Interviewer: The starting design is an antibody Fv against an EF-hand domain-containing protein.

Target: MPAAWTDKDERMYDHVKDSELDRGRSEDRAEEIAGRTVNKHRREEGRTPNKTTQGTGNPTSSLEDRTKDELYNRAKELDIDGRSKMTKEELIDAIRDRQ

Starting design: VH: QITLKESGPTLVKPTQTLTLTCTVSGFSLTEYAVNWIRQPPGKALEWLGVIGPKGFELYNAAFMSRLTITKDNSKNQVVLTMNNMDPVDTATYYCARLFRRNDSISFDYWGQGTLVTVSS VL: DIQMTQSPSSLSASVGDRVTITCKASQDISKYLAWYQQKPGKAPKLLIYDASSRYTGVPDRFSGSGYGTDFTFTISSLQPEDIATYFCQQEDSFTITFGQGTKLEIK

In silico complex, binder last:
């Protein structure tokens, strides 16, 4: 069975769908594009060879530049469970998943 | 008559933030989406993002961390903000109106474009 | 992202010639393709949407065809004012991508 969509996946779907509707797509087309977008993003996450490269080189530099304490405080703002047991890299991943 | 016009600085230093304004006339930002598209010298067009009539944005994933598109419907203005500019971001920047027919989208009206050079 | 590859990269033809430019998508994009004309120093102009539909005011000599991955743009009888670069554009995903362009010159 494929893994269930995360909360981040669902937020991405909703945002893409709403934005495609707003730019003028039909509901069926917006749903199709949003679904394909989320599924593509999930596949790309599965292909990332390690955490340090992130595959796309996207907006990760500001989080990597923060201290673990700053990342912990951000995770607390986002109500991320288990944050006290996480490494810096795990905190970064969890914050990105919630944003 | 439908027009779009880009305005803002033509020279930006590396690491600085670029802000460009697209001023539109002859149509309402409450009816049409407006896109930002750039063309590096001698290269293909690159779509940056869109803001729709209801204010929903989409961004090209390659630029998403550095881009914000906003608008003011009453001023007929769409604003592109792009952080942390680099010499590779040197390009002509266009705003363009989204054309939709038969569930297809394309760009029927474009601004004249503005060349932004990123250099020390 | 969906990659769009145009052929040829440049082309020289005589007035009256039939000109054909192709665009190939890296994946099936159904009919979701447009063609643009861009003259030096100017913004692009929309010619064809939906792979084959002419935009308002576009002369009959311009046409498009194709479905899936292989698309063709044709000028049936080249005119002097058709000197330009021509681009395809896909819109089957939320991220729009463009071909690299075909520069058309008159002999």
């Amino acid at each position: 069975m494929p893994a269930a969509w995360t909360d981040k996946d669902e937020r991405m779907y909703d945002h893409v769908k709403d934005s495609e509707l707003d730019r003028g797509r039909s509901e069926d087309r917006a749903e199709e594009i949003a679904g394909r977008t989320v599924n593509k993003h999930r596949r790309e996450e599965g292909r990332t060879p390690n955490k340090t490269t992130q595959g796309t080189g996207n907006p990760t530099s500001s989080l990597e530049d923060r201290t673990k304490d700053e990342l912990y405080n951000r995770a607390k703002e986002l109500d991320i469970d288990g944050r006290s047991k996480m490494t810096k890299e795990e905190l970064i991943d969890a914050i990105r998943d919630r944003q | 008559q439908i027009t779009l016009k880009e305005s803002g600085p033509t020279l930006v230093k590396p690491t600085q933030t670029l802000t460009l304004t697209c001023t539109v006339s002859g149509f309402s930002l409450t009816e049409y989406a407006v896109n930002w598209i750039r063309q590096p010298p001698g290269k293909a067009l690159e779509w940056l993002g869109v803001i729709g009539p209801k204010g929903f944005e989409l961004y090209n994933a390659a630029f998403m961390s550095r881009l914000t598109i906003t608008k003011d419907n009453s001023k007929n203005q769409v604003v592109l903000t792009m952080n942390n500019m680099d010499p590779v971001d040197t390009a002509t920047y266009y705003c363009a109106r989204l054309f939709r027919r038969n569930d297809s989208i394309s760009f029927d009206y474009w601004g004249q474009g503005t060349l932004v050079t990123v250099s020390s | 992202d969906i990659q769009m590859t145009q052929s040829p990269s440049s082309l020289s033809a005589s007035v009256g010639d039939r000109v054909t430019i192709t665009c190939k998508a890296s994946q099936d994009i159904s009919k979701y393709l447009a063609w643009y004309q861009q003259k030096p120093g100017k913004a692009p102009k929309l010619l064809i949407y939906d792979a084959s539909s002419r935009y308002t005011g576009v002369p009959d000599r311009f046409s498009g065809s194709g479905y899936g991955t292989d698309f063709t743009f044709t000028i049936s009888s080249l005119q002097p004012e058709d000197i330009a670069t021509y681009f395809c554009q896909q819109e089957d995903s939320f991220t729009i991508t463009f071909g690299q362009g075909t520069k058309l010159e008159i002999k």

How does it sit?

Designer: All structures and binding effects here are computed estimates, not measurements. H: and L: mark the binder's heavy and light chains, target residues have no prefix, and numbering is sequential along each chain.

CDR-H2 lies along the target helix bearing His15, Ser19 and Asp22. CDR-H3 covers Arg23 and the following loop, Gly24 to Ser26. CDR-L3 makes salt bridges to Arg25, Arg29 and Arg36. Each variant is compared with the template, the best design so far, and only an improvement replaces it.

Interviewer: What does L:F94A do in CDR-L3?

Designer: Predicted binding is improved, making this the template. Alanine gives up the ring's contact with Thr37 but keeps the backbone hydrogen bond to Arg23. The pose shifts, and H:Leu58 leaves Glu20. These losses don't explain the gain, though a smaller residue may let the binder settle better.

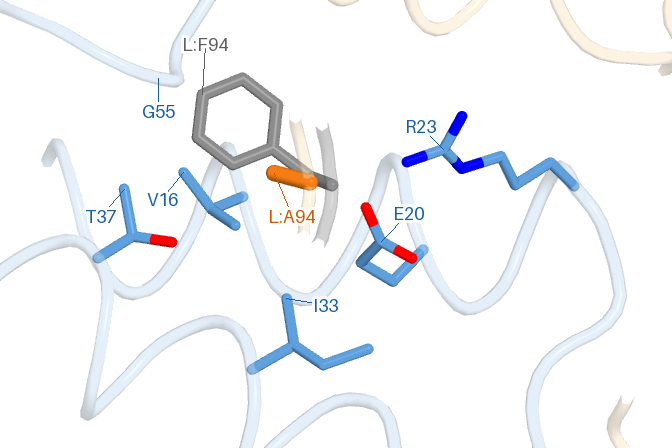
L:F94A near Arg23 and Thr37, with the old binder overlaid on the new pose, the old side chain gray, the new orange and target residues blue. Only one of the repeated predictions is pictured each time, with dashes for its possible hydrogen bonds; only those that persist from model to model count as bonds in the text.

Interviewer: And H:D103M in CDR-H3?

Designer: It comes out behind in the prediction. Aspartate hydrogen-bonds to Arg25 and Ser26 and rests against Arg29. Methionine, in a shifted pose, merely touches Ser26. This target loop probably prefers a short, polar partner.

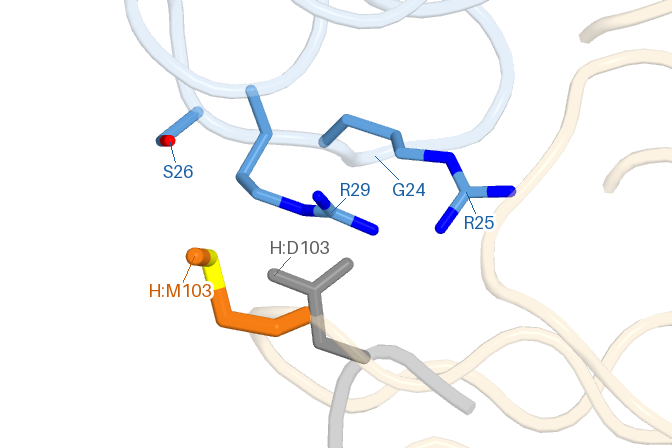
H:D103M beside Arg25, Ser26 and Arg29.

Interviewer: What about H:E57R + L:S93R, in CDR-H2 and CDR-L3?

Designer: The pair is predicted to impair binding. H:Arg57 retains the backbone hydrogen bonds to His15 and Ser19. Where serine only grazed the target, L:Arg93 adds a backbone bond to Arg25 but brings positive charge against Arg36, and L:Glu91 loses its Arg25 salt bridge. Repulsion is plausible, although neither mutation is isolated.

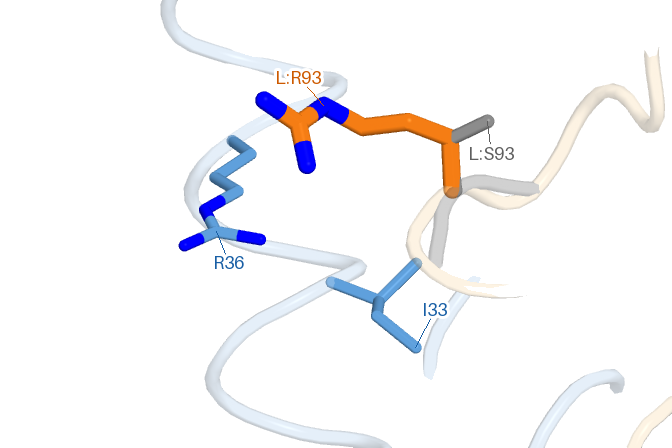
L:S93R beside Ile33 and Arg36.

Interviewer: How does H:F56I + L:E91D fare, in the same loops?

Designer: It is a better predicted binder and becomes the template. Isoleucine covers Asp18, Ser19 and Asp22 as phenylalanine did. The shorter L:Asp91 keeps the Arg25 salt bridge and backbone bonds to Arg25 and Arg29, but drops glutamate's bridge to Arg29. Backbone bonds from H:Gly55 to Asp22 and H:Glu57 to Ser19 also go, so the contacts leave the improvement unexplained.

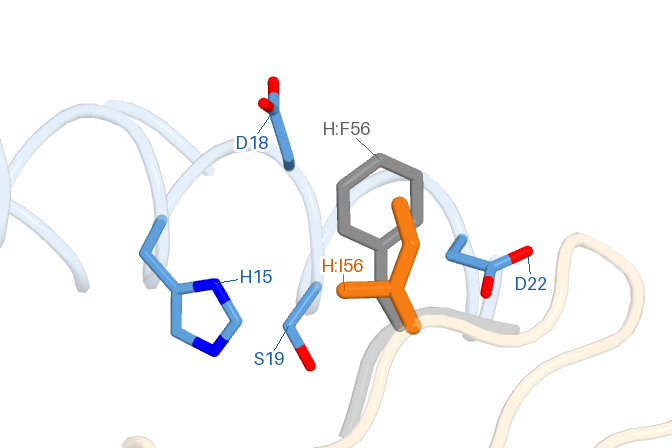
H:F56I beside Asp18, Ser19 and Asp22, with the old binder overlaid on the new pose.

Interviewer: What happens with H:L58Y + L:A94T?

Designer: Predicted binding is essentially unchanged. In CDR-H2, tyrosine extends leucine's Ser19 contact to His15 and Val16. Threonine's hydroxyl bonds to Glu20 and Arg23, and H:Trp47 meets Arg23, while L:Asp91 loses its Arg29 bond. Extra contacts need not bring a net gain.

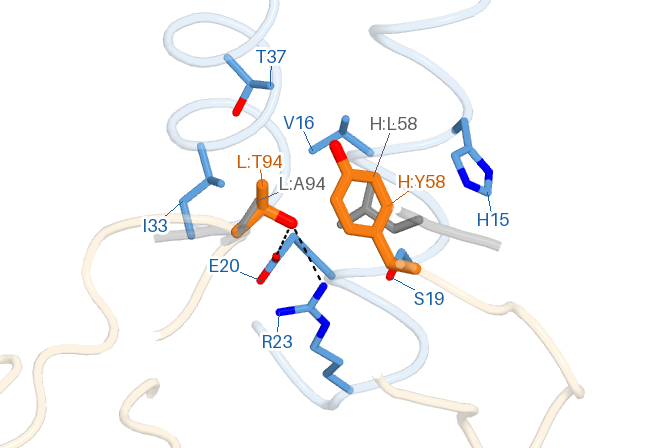
H:L58Y + L:A94T among His15, Val16, Ser19, Glu20 and Arg23.

Interviewer: And L:D28E + L:D91E?

Designer: Predicted binding is reduced. Neither acid at L:28, in CDR-L1, steadily touches the target. Glutamate at L:91 loses the Arg25 salt bridge and the Arg29 bond, and CDR-H3 loses packing against Gly24 and Ser26. This suggests the shorter acid fits better, though that swap never appears alone.

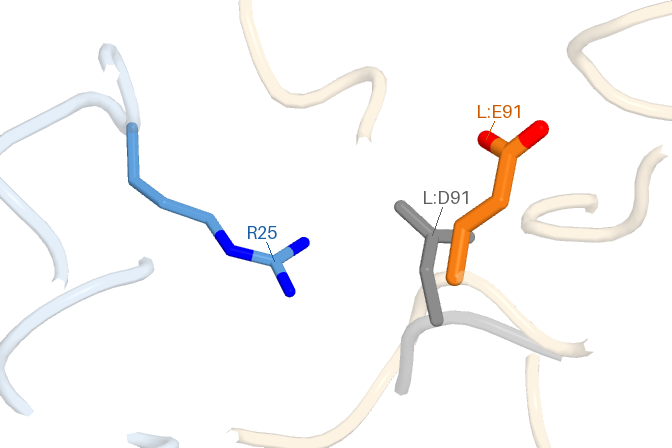
L:D91E beside Arg25.

Interviewer: What about H:G55N + L:D92N?

Designer: They come out level with the template in the prediction. H:55 only brushes Asp22 either way. L:Asn92 replaces the salt bridges to Arg29 and Arg36 with hydrogen bonds, so charge there appears dispensable.

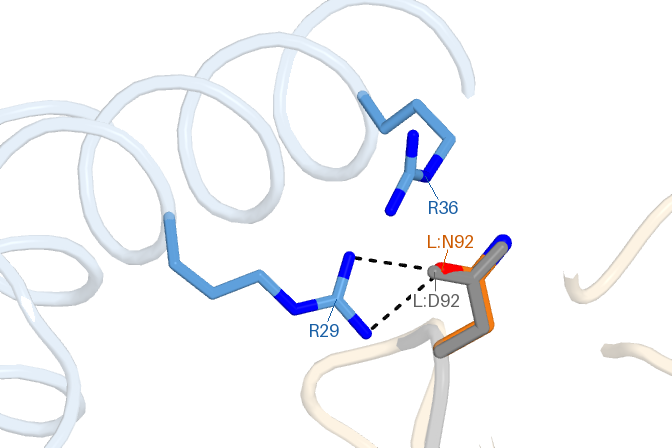
L:D92N beside Arg29 and Arg36.

Interviewer: How about H:D103W + L:D92Q?

Designer: That is a far poorer predicted binder. Bulky tryptophan keeps the backbone bond to Arg25 but loses the Ser26 hydrogen bonds and the Arg29 contact. Glutamine hydrogen-bonds to Arg29 but lets go of Arg36. Removing both acids near Arg29 may compound the damage, but their shares can't be separated.

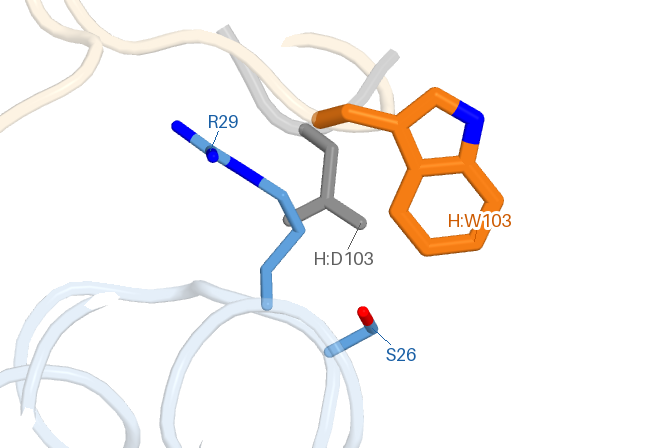
H:D103W beside Ser26 and Arg29, with the old binder overlaid on the new pose.

Interviewer: And L:D92Y alone?

Designer: Predicted binding stays about the same. Tyrosine lies against Arg29 and Arg36 and hydrogen-bonds with them. That may offset losing the salt bridges and the bond from L:Asp91 to Arg29.

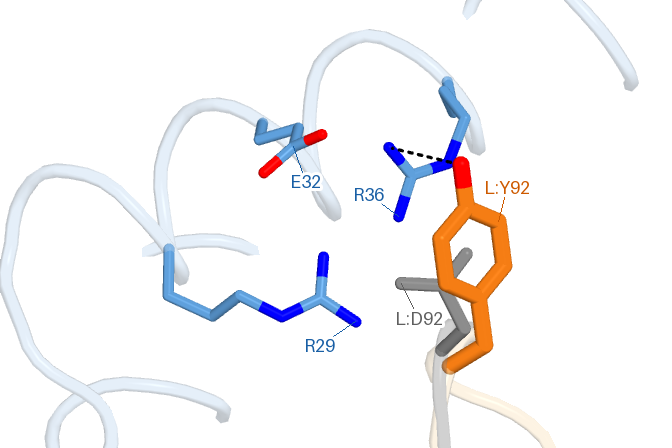
L:D92Y beside Arg29, Glu32 and Arg36.

Interviewer: What does H:I56V + L:I96L do?

Designer: It makes little difference to predicted binding. The pose shifts and H:Gly55 regains its Asp22 bond, while valine preserves isoleucine's helix contacts, so a smaller branched residue seems sufficient. L:96, in CDR-L3, stays at the fringe of the interface.

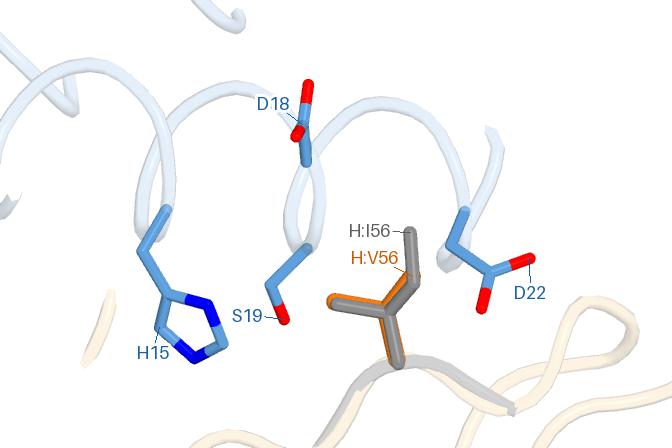
H:I56V beside Asp18, Ser19 and Asp22, with the old binder overlaid on the new pose.

Interviewer: What about H:P53N + L:S93W?

Designer: This variant comes out behind in the prediction. In CDR-H2, asparagine trades proline's packing against Asp22 for backbone hydrogen bonds. Tryptophan reaches Arg36 and Lys40, and a backbone bond to Arg29 passes from L:Asp91 to L:Asp92. Bulk at L:93 may disturb the loop, though either mutation could be responsible.

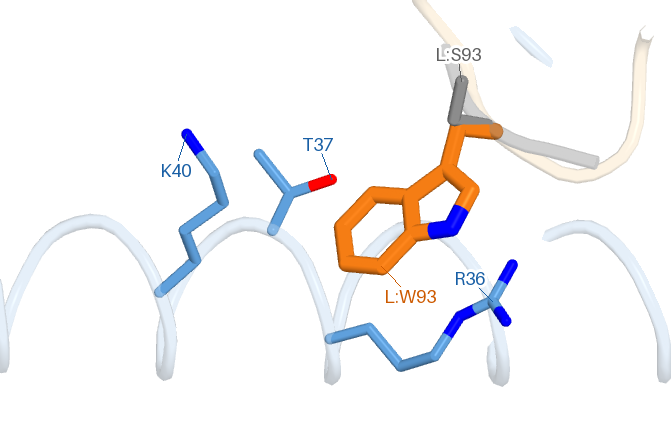
L:S93W beside Arg36, Thr37 and Lys40, with the old binder overlaid on the new pose.

Interviewer: And H:P53A + L:D92Y?

Designer: Predicted binding is effectively unchanged. Tyrosine repeats its earlier contacts, and alanine exchanges proline's packing for a backbone bond to Asp22. Since L:D92Y alone is neutral too, the proline ring seems unnecessary.

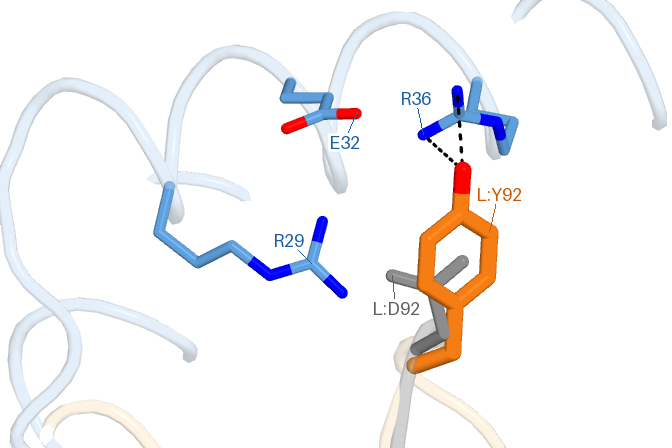
L:D92Y with Arg29, Glu32 and Arg36 nearby.

Interviewer: How does L:Y32W + L:S93Y fare?

Designer: It is predicted to impair binding. In CDR-L1, tryptophan leans on Arg29 as tyrosine did, while L:Tyr93 reaches Arg36 and Lys40. No lost bond explains the result, but it fits the suspicion that large residues suit L:93 poorly.

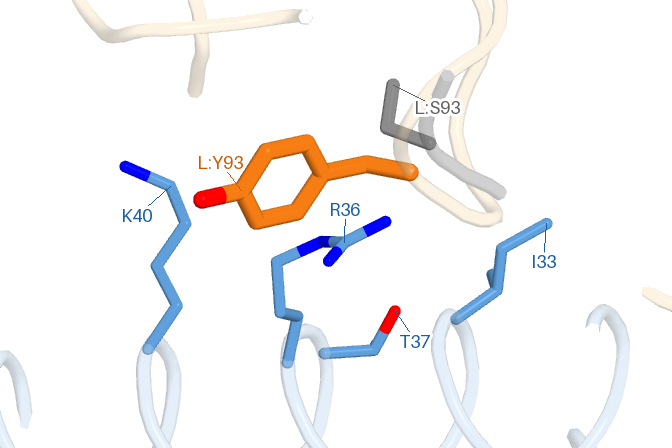
L:S93Y beside Ile33, Arg36, Thr37 and Lys40.

Interviewer: What of H:L58Q + L:D28M?

Designer: The prediction puts it about even with the template. Glutamine only skims the helix where leucine rested on Ser19, and L:28 still has no steady contact. The pose shifts and L:Asp91 loses its Arg29 bond, apparently at little cost.

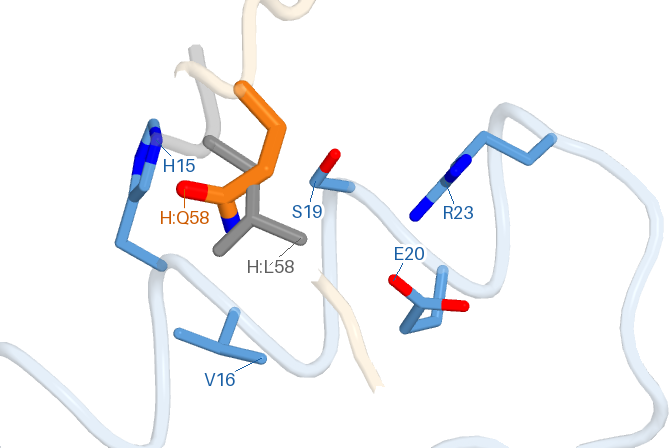
H:L58Q near His15, Val16 and Ser19.

Interviewer: And H:L98D + H:R100I in CDR-H3?

Designer: It comes out ahead in the prediction and becomes the template. Aspartate turns a nonpolar contact with Arg23 into a salt bridge, and Arg23 gains a hydrogen bond with H:Asn35 while losing that with L:Ala94. Isoleucine gives up arginine's bond to the Gly24 backbone but lies against Gly24 and Arg25. Adding an acid and removing a positive charge probably suits this arginine-rich surface, though neither mutation can be credited alone.

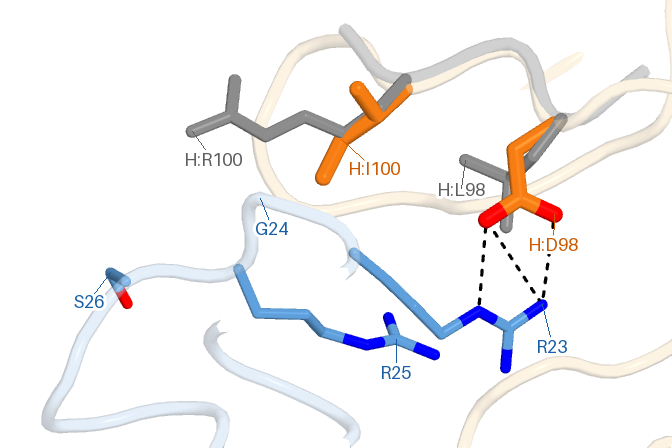
H:L98D + H:R100I beside Arg23, Gly24, Arg25 and Ser26.

Interviewer: Which design is best overall?

Designer: The one carrying H:F56I + H:L98D + H:R100I + L:E91D + L:F94A. It is a far better predicted binder than the start, with a confidently modelled interface.

Final design: VH: QITLKESGPTLVKPTQTLTLTCTVSGFSLTEYAVNWIRQPPGKALEWLGVIGPKGIELYNAAFMSRLTITKDNSKNQVVLTMNNMDPVDTATYYCARDFIRNDSISFDYWGQGTLVTVSS VL: DIQMTQSPSSLSASVGDRVTITCKASQDISKYLAWYQQKPGKAPKLLIYDASSRYTGVPDRFSGSGYGTDFTFTISSLQPEDIATYFCQQDDSATITFGQGTKLEIK

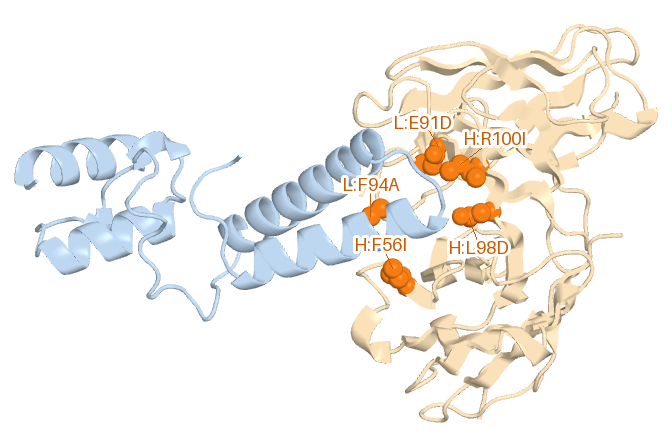
The final complex, with the target pale blue, the binder pale orange and side chains that differ from the start as orange spheres.

Interviewer: What does this target want from a binder?

Designer: The predictions favor short acids around its arginines: H:Asp98 at Arg23, L:Asp91 at Arg25, and H:Asp103 hydrogen-bonding to Ser26 beside Arg29. Nonpolar side chains accompany them, with H:Ile100 and H:Ile105 over Arg23 to Arg25, and isoleucine or valine at H:56 against the helix. At L:92, aspartate, asparagine and tyrosine all serve, each engaging Arg29 and Arg36. Alanine is favored over phenylalanine at L:94, while H:53 and H:58 appear tolerant.

They disfavor large hydrophobic replacements for H:Asp103. On the weaker evidence of paired mutations, they also argue against glutamate at L:91 and bulky or positive side chains at L:93.